The target is a LytR/AlgR family response regulator transcription factor from Butyricimonas, possibly just one domain of it.

Target sequence: MNKIDNSIDHHDPFGFFVRQGDFQRKCYYSEILWVEADRCYSDIYRKGKSRISVVHPMASVEQMLPKEWFMRIHRSYIVNLRFVDGFVGNSVCIGEKMLPISAPYKENLYAYFHFLDSLRRKKCGNKS

Starting antibody Fv, with VH and VL each numbered sequentially: VH: EVQLQESGPSLVKPSQTLSLTCSVTGDSITSGAWNWIRKFPGNKLEYMGYISYEGSTGYNPSLESRISITRDTSKNQYYLQLNSVTTEDTATYFCARLNNPGGMDYWGQGTTLTVSS VL: QAVVTQESALTTSPGETVTLTCRSSTGAVTENNHANWVQEKPDHLFTGLIGGTSNRVPGVPARFSGSLIGDKAALTITGAQTEDEAIYFCALRGDKSDVFGGGTKLTVL

Predicted structure:
């Protein structure tokens, strides 16, 4: 497959690179669970791997993430929508982690998902 | 060749406000995060706080009631203000850049401040 | 608030491998603590060596490496040189602030 044929802008559909020392490390979208702002860091949490921490603004990391898969839900949190497995109160669940949703982001986040019952009463229920 | 240079008074009286300037060349203060650290007599370092690339701040809880960090992006400078100083604030004050790969890579030469009546 | 503890002093010889450690009073040091290592030479000359546990700052000699060993962050100097005689500080990302250790004076004889 020709990489040029994967997008009009020739974007890599599988991930993006972050520099760590002299090394460029690829962050695969399929492995990213959520991104969390912590002071001057953005922490990229990954499934089954250690987190990657970068000194970049949350907005810059957000621009590297496909909007079909990732959504900002809080000034401090971006989630991979494919790993959201529960809702409780004003929070999403990814596994056992509960991430808060702030008001500006609620409408778009809830609109992405299908709900058989009304929101507001679900607990984070995904336990293996 | 990123360079950081602290400037400000060398002597301040108790109860006054300390004001220091960090002048940055070779990089923009709108990238990375920009820190203040002090070294006490006895060689102990204390992290004081930062101002980030977008202008948000974070402070050591022990100083939070007295500290303010600001910047002027047009001058490529950031500033430390420490209110109500006492003799325990006598130290050498450093500015330092925190950058990817996540280190405090460049430091200024430090400026020594004595708090004495 | 966390207390970060380092060896107060270590002595090594040129060509030897030496490891400095950094321990937290609140528990094991992990990648979440983003251990930083900085070198201080005489007259307050500070330079960064390692960030984020293991990421060498560009331009830092390859003999410097950072890692986690057991419950501690570690700085390893493989093949120490006389110019490596300095004070080495670690800093750990704490709950609301970075916390520096007391520093390790490394003597190279």
């Amino acid at each position: 497959m020709n990489k040029i044929d994967n997008s009009i802008d020739h974007h890599d559909p599988f991930g993006f690179f972050v520099r760590q020392g002299d090394f460029q490390r690829k962050c695969y979208y399929s492995e990213i669970l959520w991104v969390e702002a912590d002071r001057c860091y953005s922490d990229i949490y990954r499934k089954g791997k250690s987190r990657i921490s970068v000194v970049h603004p949350m907005a810059s990391v957000e621009q590297m993430l496909p909007k079909e898969w990732f959504m900002r839900i809080h000034r401090s949190y971006i989630v991979n929508l494919r790993f959201v497995d529960g809702f409780v109160g004003n929070s999403v669940c990814i596994g056992e982690k509960m991430l808060p949703i702030s008001a500006p982001y609620k409408e778009n986040l809830y609109a992405y998902f299908h709900f058989l019952d009304s929101l507001r009463r679900k607990k984070c229920g995904n336990k293996s | 060749e990123v360079q950081l240079q602290e400037s400000g008074p060398s002597l301040v009286k108790p109860s006054q406000t300390l004001s220091l300037t960090c002048s940055v060349t070779g990089d923009s203060i709108t990238s990375g995060a920009w820190n203040w650290i002090r070294k006490f007599p006895g060689n102990k370092l204390e992290y004081m706080g930062y101002i980030s690339y977008e202008g948000s701040t974070g402070y050591n809880p022990s100083l939070e009631s007295r500290i303010s960090i600001t910047r002027d992006t047009s001058k490529n400078q950031y500033y430390l203000q420490l209110n109500s100083v006492t003799t325990e604030d006598t130290a050498t004050y450093f500015c330092a850049r925190l950058n990817n790969p996540g280190g405090m890579d460049y430091w200024g030469q430090g400026t020594t401040l004595t708090v004495s009546s | 608030q966390a207390v970060v503890t380092q060896e107060s002093a270590l002595t090594t010889s040129p060509g030897e491998t030496v490891t400095l450690t950094c321990r937290s009073s609140t528990g094991a040091v992990t990648e979440n603590n983003h251990a930083n290592w900085v070198q201080e030479k005489p007259d307050h000359l500070f330079t960064g060596l390692i960030g984020g546990t293991s990421n060498r700052v560009p331009g830092v000699p390859a003999r410097f490496s950072g890692s986690l060993i057991g419950d501690k962050a570690a700085l390893t100097i493989t093949g120490a040189q006389t110019e490596d005689e300095a004070i080495y500080f670690c800093a750990l990302r704490g709950d609301k602030s970075d916390v520096f250790g007391g520093g390790t004076k490394l003597t190279v004889l």

Nothing here was tested at the bench: every structure and every effect on binding is a model's prediction.

After VH Leu98Phe/Pro101Asn, does predicted binding fall below that of the starting design, our first reference?

Result: No, it rises. In CDR-H3, VH Phe98 rests against the target's Cys40 and Tyr41, as leucine did, while VH Asn101 grazes Val55, where proline had no steady contact. VH Tyr47 gains a hydrogen bond to the target's Arg39, and VH Glu54 settles against Arg75. Neither change can claim the gain alone, and the pair becomes the reference.

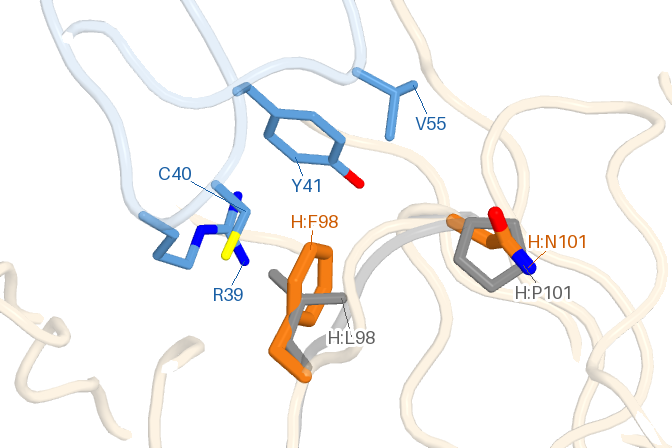
VH Leu98Phe/Pro101Asn near target Arg39, Cys40, Tyr41 and Val55, the old binder overlaid on the new pose, with old side chains gray, new ones orange and target residues blue. Each close-up shows one of several predicted models, with close polar atoms joined by dashes; some don't hold up in repeat predictions, and the text doesn't count them.

Does the VH Tyr50Met/Phe98Leu mutant hold the target more tightly?

Result: Seemingly not; its predicted grip loosens, so the reference stands. The pose shifts: VH position 50, in CDR-H2, trades the target's Arg39 for Cys40, and VH position 98 leaves Cys40 and Tyr41 for Val55. VH Ala33 and Tyr47 also lose Arg39, suggesting that the pocket around this arginine matters.

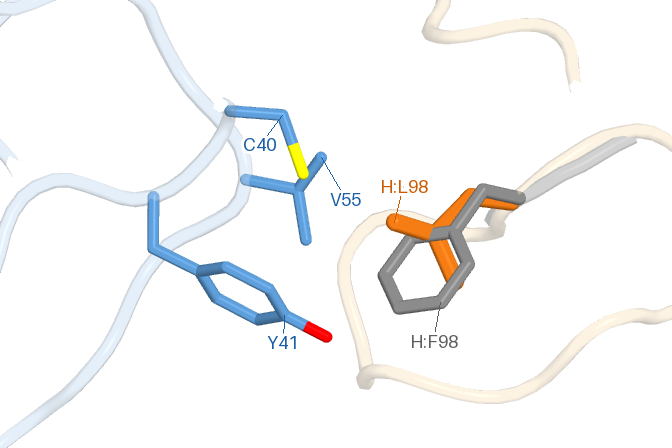
VH Phe98Leu near target Cys40, Tyr41 and Val55, the old binder overlaid on the new pose.

Would VH Gly32Arg/Ser56Tyr disrupt binding?

Result: Yes, predicted binding weakens. VH Gly32, in CDR-H1, brushed the target's Cys40, but arginine finds no steady partner. VH Tyr56 lies against Arg75 as serine did. The added bulk buys no new partner, and neither change is kept.

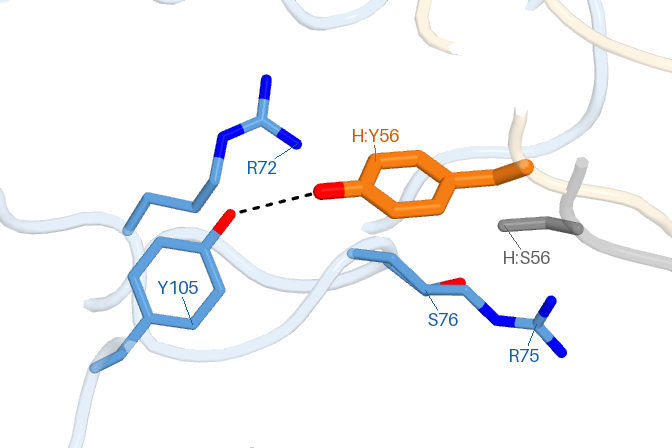
VH Ser56Tyr near target Arg72, Arg75, Ser76 and Tyr105.

After VH Ala33Arg/VL Asn32Tyr, does binding go down?

Result: Yes, sharply in the prediction, and no reliable pose emerges. VH Ala33 sat against the target's Arg39, where another arginine could bring crowding and repulsion. VL Asn32, in CDR-L1, hydrogen-bonded to the backbone of Arg51 and Ser53, which a tyrosine may be unable to copy. Both changes are dropped.

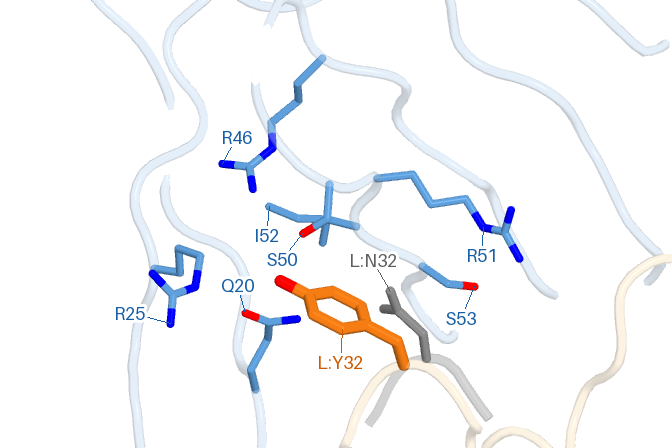
VL Asn32Tyr overlaid on the reference pose, near target Gln20, Arg51, Ile52 and Ser53.

Does VH Tyr50Lys/Phe98Leu tighten the hold?

Result: Seemingly not; the predicted hold is far weaker, and the model cannot settle on a pose. Lysine puts a positive charge where a ring lay against the target's Arg39, a plausible problem, though VH position 98 changes too. The reference stays.

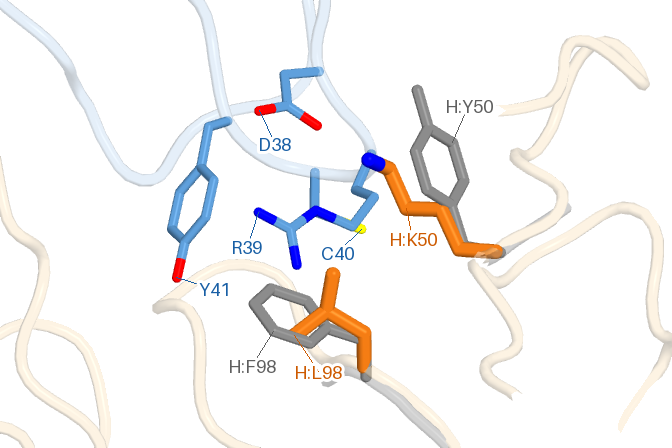
VH Tyr50Lys/Phe98Leu overlaid on the reference pose, near target Asp38, Arg39, Cys40 and Tyr41.

Would VH Tyr50Ile/Asn100Thr interfere with binding?

Result: Yes, predicted binding suffers badly, with no dependable pose, and the mutant is discarded. VH Asn100 only skimmed the target's Cys40 and Val55, so suspicion falls on losing VH Tyr50 again. Branched isoleucine offers Arg39 no flat aromatic face.

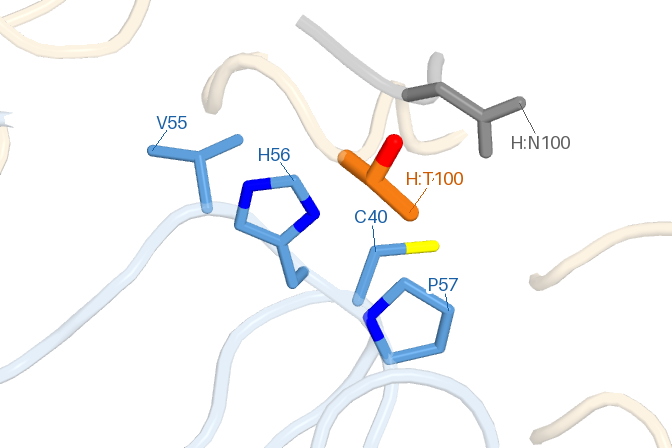
VH Asn100Thr overlaid on the reference pose, near target Cys40, Val55, His56 and Pro57.

After VH Gly102Met/VL Asp98Gln, does binding decline?

Result: Yes, the predicted decline is steep, and the pose is uncertain. VL Asp98, in CDR-L3, formed a salt bridge with the target's Arg39, which neutral glutamine cannot make. VH Gly102 lay close to Tyr41 and Val55, where methionine may not fit. We keep neither change.

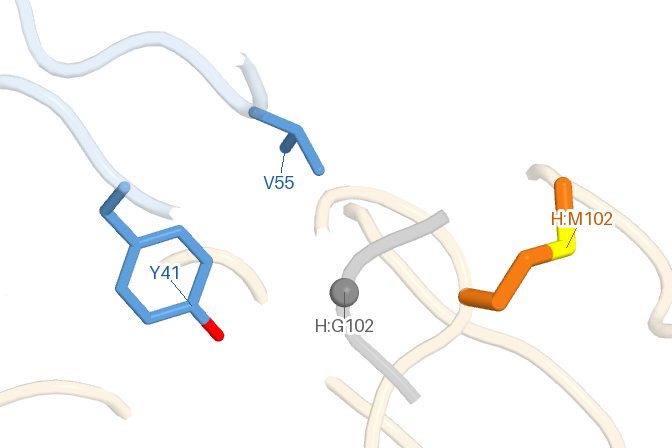
VH Gly102Met overlaid on the reference pose, near target Tyr41 and Val55.

Does VH Tyr53Asn/Gly102Leu grip more firmly?

Result: Seemingly not; it is predicted to be much weaker, without a trustworthy pose, and is set aside. VH Tyr53 had only glancing contact with the target's Arg39, Pro57 and Met58. A second large loss with a bulky residue at VH position 102 hints that space there is tight, though neither mutant isolates it.

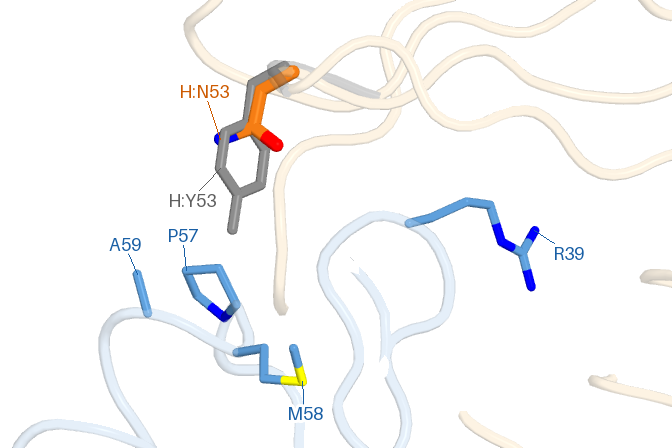
VH Tyr53Asn overlaid on the reference pose, near target Arg39, Pro57, Met58 and Ala59.

Would VH Gly55Asn/VL Gly94Phe disrupt binding?

Result: No, it enhances predicted binding and becomes the reference. The changed residues' contacts do not explain why: VH position 55 still just grazes the target's Arg75, and VL position 94 still has no steady partner. Elsewhere, VH Tyr50 gains a hydrogen bond to Asp38, and VL Lys96 meets Asp38 and forms a salt bridge with Glu36, although VH Phe98 loses Tyr41. Replacing the flexible glycines may reshape the loops.

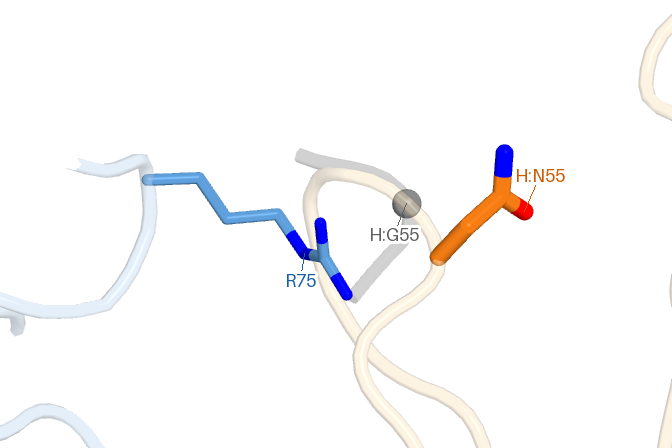
VH Gly55Asn beside target Arg75.

After VH Glu54Met/VL Asn32Gln, does binding drop?

Result: Yes, the model predicts a drop, so the reference holds. VH Met54 stays against the target's Arg75 but lacks the hydrogen bond that glutamate's backbone made. The longer VL Gln32 reaches Ile52 and keeps the bond to Ser53's backbone, but loses the one to Arg51's. Those lost bonds may outweigh the added packing.

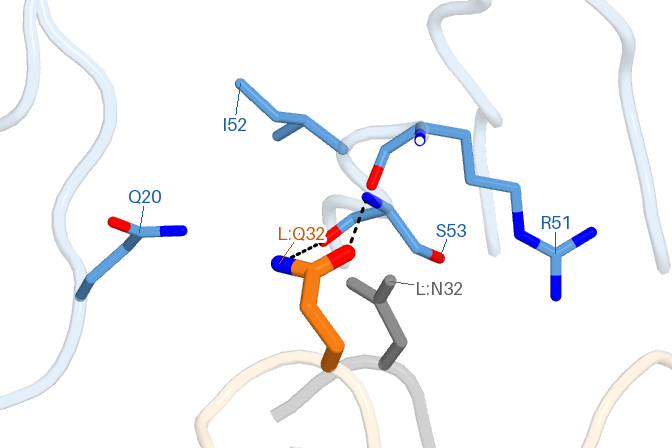
VL Asn32Gln near target Gln20, Arg51, Ile52 and Ser53.

Does VH Ser56Tyr/VL Lys96Asn hold on more tightly?

Result: Seemingly not; the predicted grip slackens, and the pair is dropped. VH Tyr56 exchanges serine's hydrogen bond to the target's Ser76 for packing against His74, Ser76 and Tyr77. VL Asn96 gives up lysine's salt bridge to Glu36 and hydrogen bond to Ala37's backbone. A short, neutral side chain probably serves this acidic patch less well.

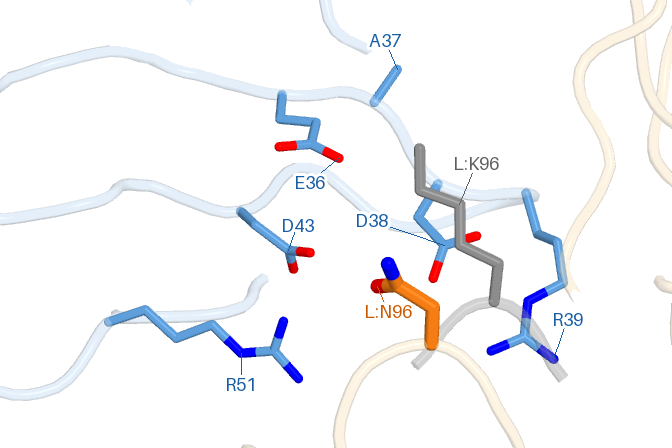
VL Lys96Asn near target Glu36, Ala37, Asp38 and Arg39.

Would VH Ala33Lys/Ser56Lys disturb binding?

Result: Yes, severely in the prediction, and the pose shifts. VH Lys33 still lies against the target's Arg39, VH Lys56 loses the hydrogen bond to Ser76, and VL Arg93 loses its packing against Asp38. Positive charges near the target's Arg39 and Arg75 are probably unwelcome. The reference is unchanged.

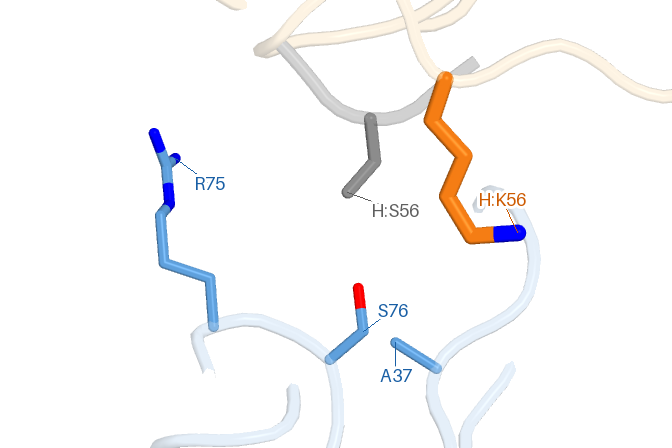
VH Ser56Lys near target Ala37, Arg75 and Ser76.

After VL Arg93Ser/Asp98Val, does binding go down?

Result: Yes, predicted binding falls a long way, and the antibody takes a different pose. VL Arg93 formed salt bridges with the target's Asp38 and Asp43, hydrogen-bonded to Ser53 and leaned on Tyr41; serine merely brushes Arg39. VL Val98 forfeits the salt bridge to Arg39. This charge network appears to anchor CDR-L3, and we retain it.

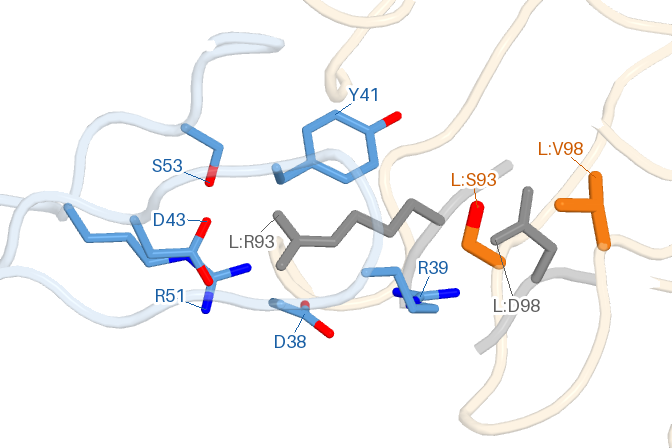
VL Arg93Ser/Asp98Val near target Asp38, Arg39, Tyr41, Asp43 and Ser53.

Does VH Glu54Asp/VL Arg93Lys bind more tightly?

Result: Seemingly not; predicted binding weakens although both charges are preserved, and the reference stays. VL Lys93 keeps the salt bridges to the target's Asp38 and Asp43 but loses the hydrogen bond to Ser53, perhaps for want of arginine's broad, branched tip. VH Asp54 loses the backbone hydrogen bond to Arg75. Either loss could contribute.

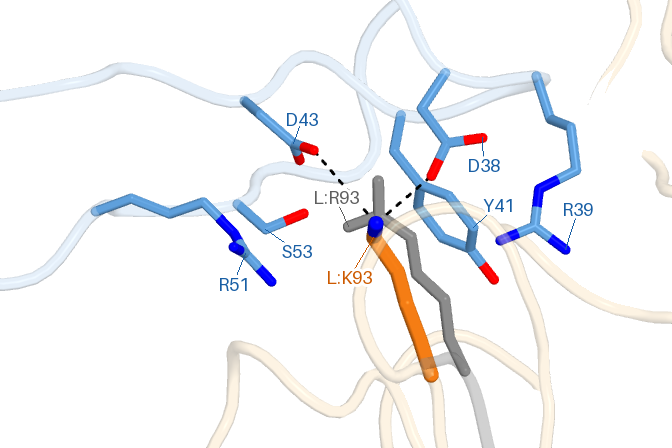
VL Arg93Lys near target Asp38, Arg39, Tyr41, Asp43 and Ser53.

Would VH Glu54Asn alone disrupt binding?

Result: No, predicted binding looks about the same, so the reference keeps its glutamate. VH Asn54 retains the backbone hydrogen bond to the target's Arg75 and adds a bond to that residue's backbone. Negative charge seems dispensable here if the hydrogen bonding survives.

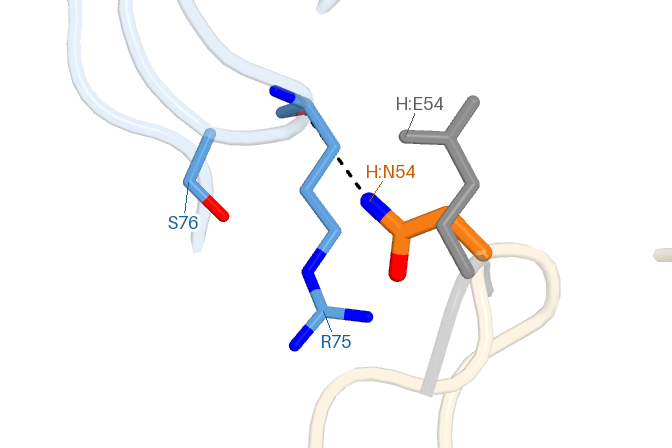
VH Glu54Asn near target Arg75 and Ser76.

After VH Phe98Leu alone, does binding fall?

Result: No, predicted binding rises, and this mutant becomes the reference. VH Leu98 keeps phenylalanine's contacts with the target's Arg39 and Cys40 and recovers Tyr41, so the smaller side chain seems to fit better here. The earlier losses involving this change may therefore stem from VH position 50, and the first gain from VH Asn101, although the background has since changed.

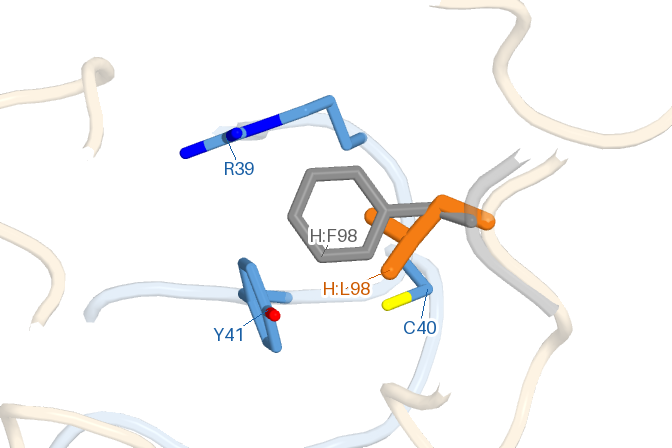
VH Phe98Leu near target Arg39, Cys40 and Tyr41.

Does VH Tyr50Lys alone strengthen the hold?

Result: Seemingly not; the predicted hold is far weaker, and the change is rejected. Lysine turns tyrosine's hydrogen bond with the target's Asp38 into a salt bridge and still touches Arg39. That bridge apparently cannot repay the loss of a ring against the arginine, a feature that methionine and isoleucine also lacked.

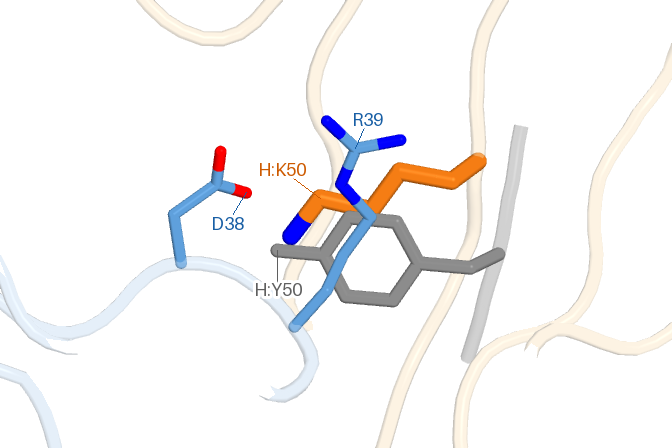
VH Tyr50Lys near target Asp38 and Arg39.

The best design overall carries VH Gly55Asn/Pro101Asn and VL Gly94Phe, with VH position 98 back at leucine. It is predicted to bind far better than the start, with a confidently modelled interface.

Final sequence: VH: EVQLQESGPSLVKPSQTLSLTCSVTGDSITSGAWNWIRKFPGNKLEYMGYISYENSTGYNPSLESRISITRDTSKNQYYLQLNSVTTEDTATYFCARLNNNGGMDYWGQGTTLTVSS VL: QAVVTQESALTTSPGETVTLTCRSSTGAVTENNHANWVQEKPDHLFTGLIGGTSNRVPGVPARFSGSLIGDKAALTITGAQTEDEAIYFCALRFDKSDVFGGGTKLTVL

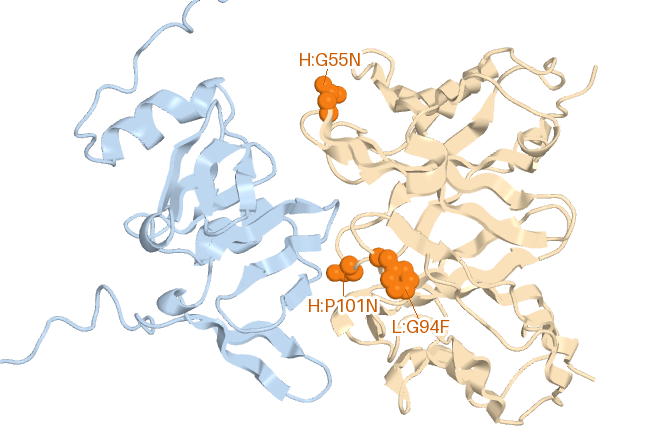
The final complex, with the target pale blue, the binder pale orange and side chains that differ from the start as orange spheres.

What, then, does this target want? The predictions favor surrounding its Arg39 with an aromatic VH Tyr50, a small VH Ala33, a hydrogen bond from framework VH Tyr47 and an acidic VL Asp98. Its acidic residues suit long, positive side chains: VL Arg93 for Asp38 and Asp43, and VL Lys96 for Glu36. Its Cys40 and Tyr41 suit a medium-sized hydrophobic residue, VH Leu98. The stretch around its Ser53 takes hydrogen bonds from VL Asn32 and His34, while its Arg75 accepts glutamate or asparagine at VH position 54.

The predictions argue against replacing VH Tyr50, even for a new salt bridge. Less certainly, since these changes came in pairs, they also disfavor long basic residues at VH position 33, bulk at VH positions 56 and 102, and removing the charges of CDR-L3.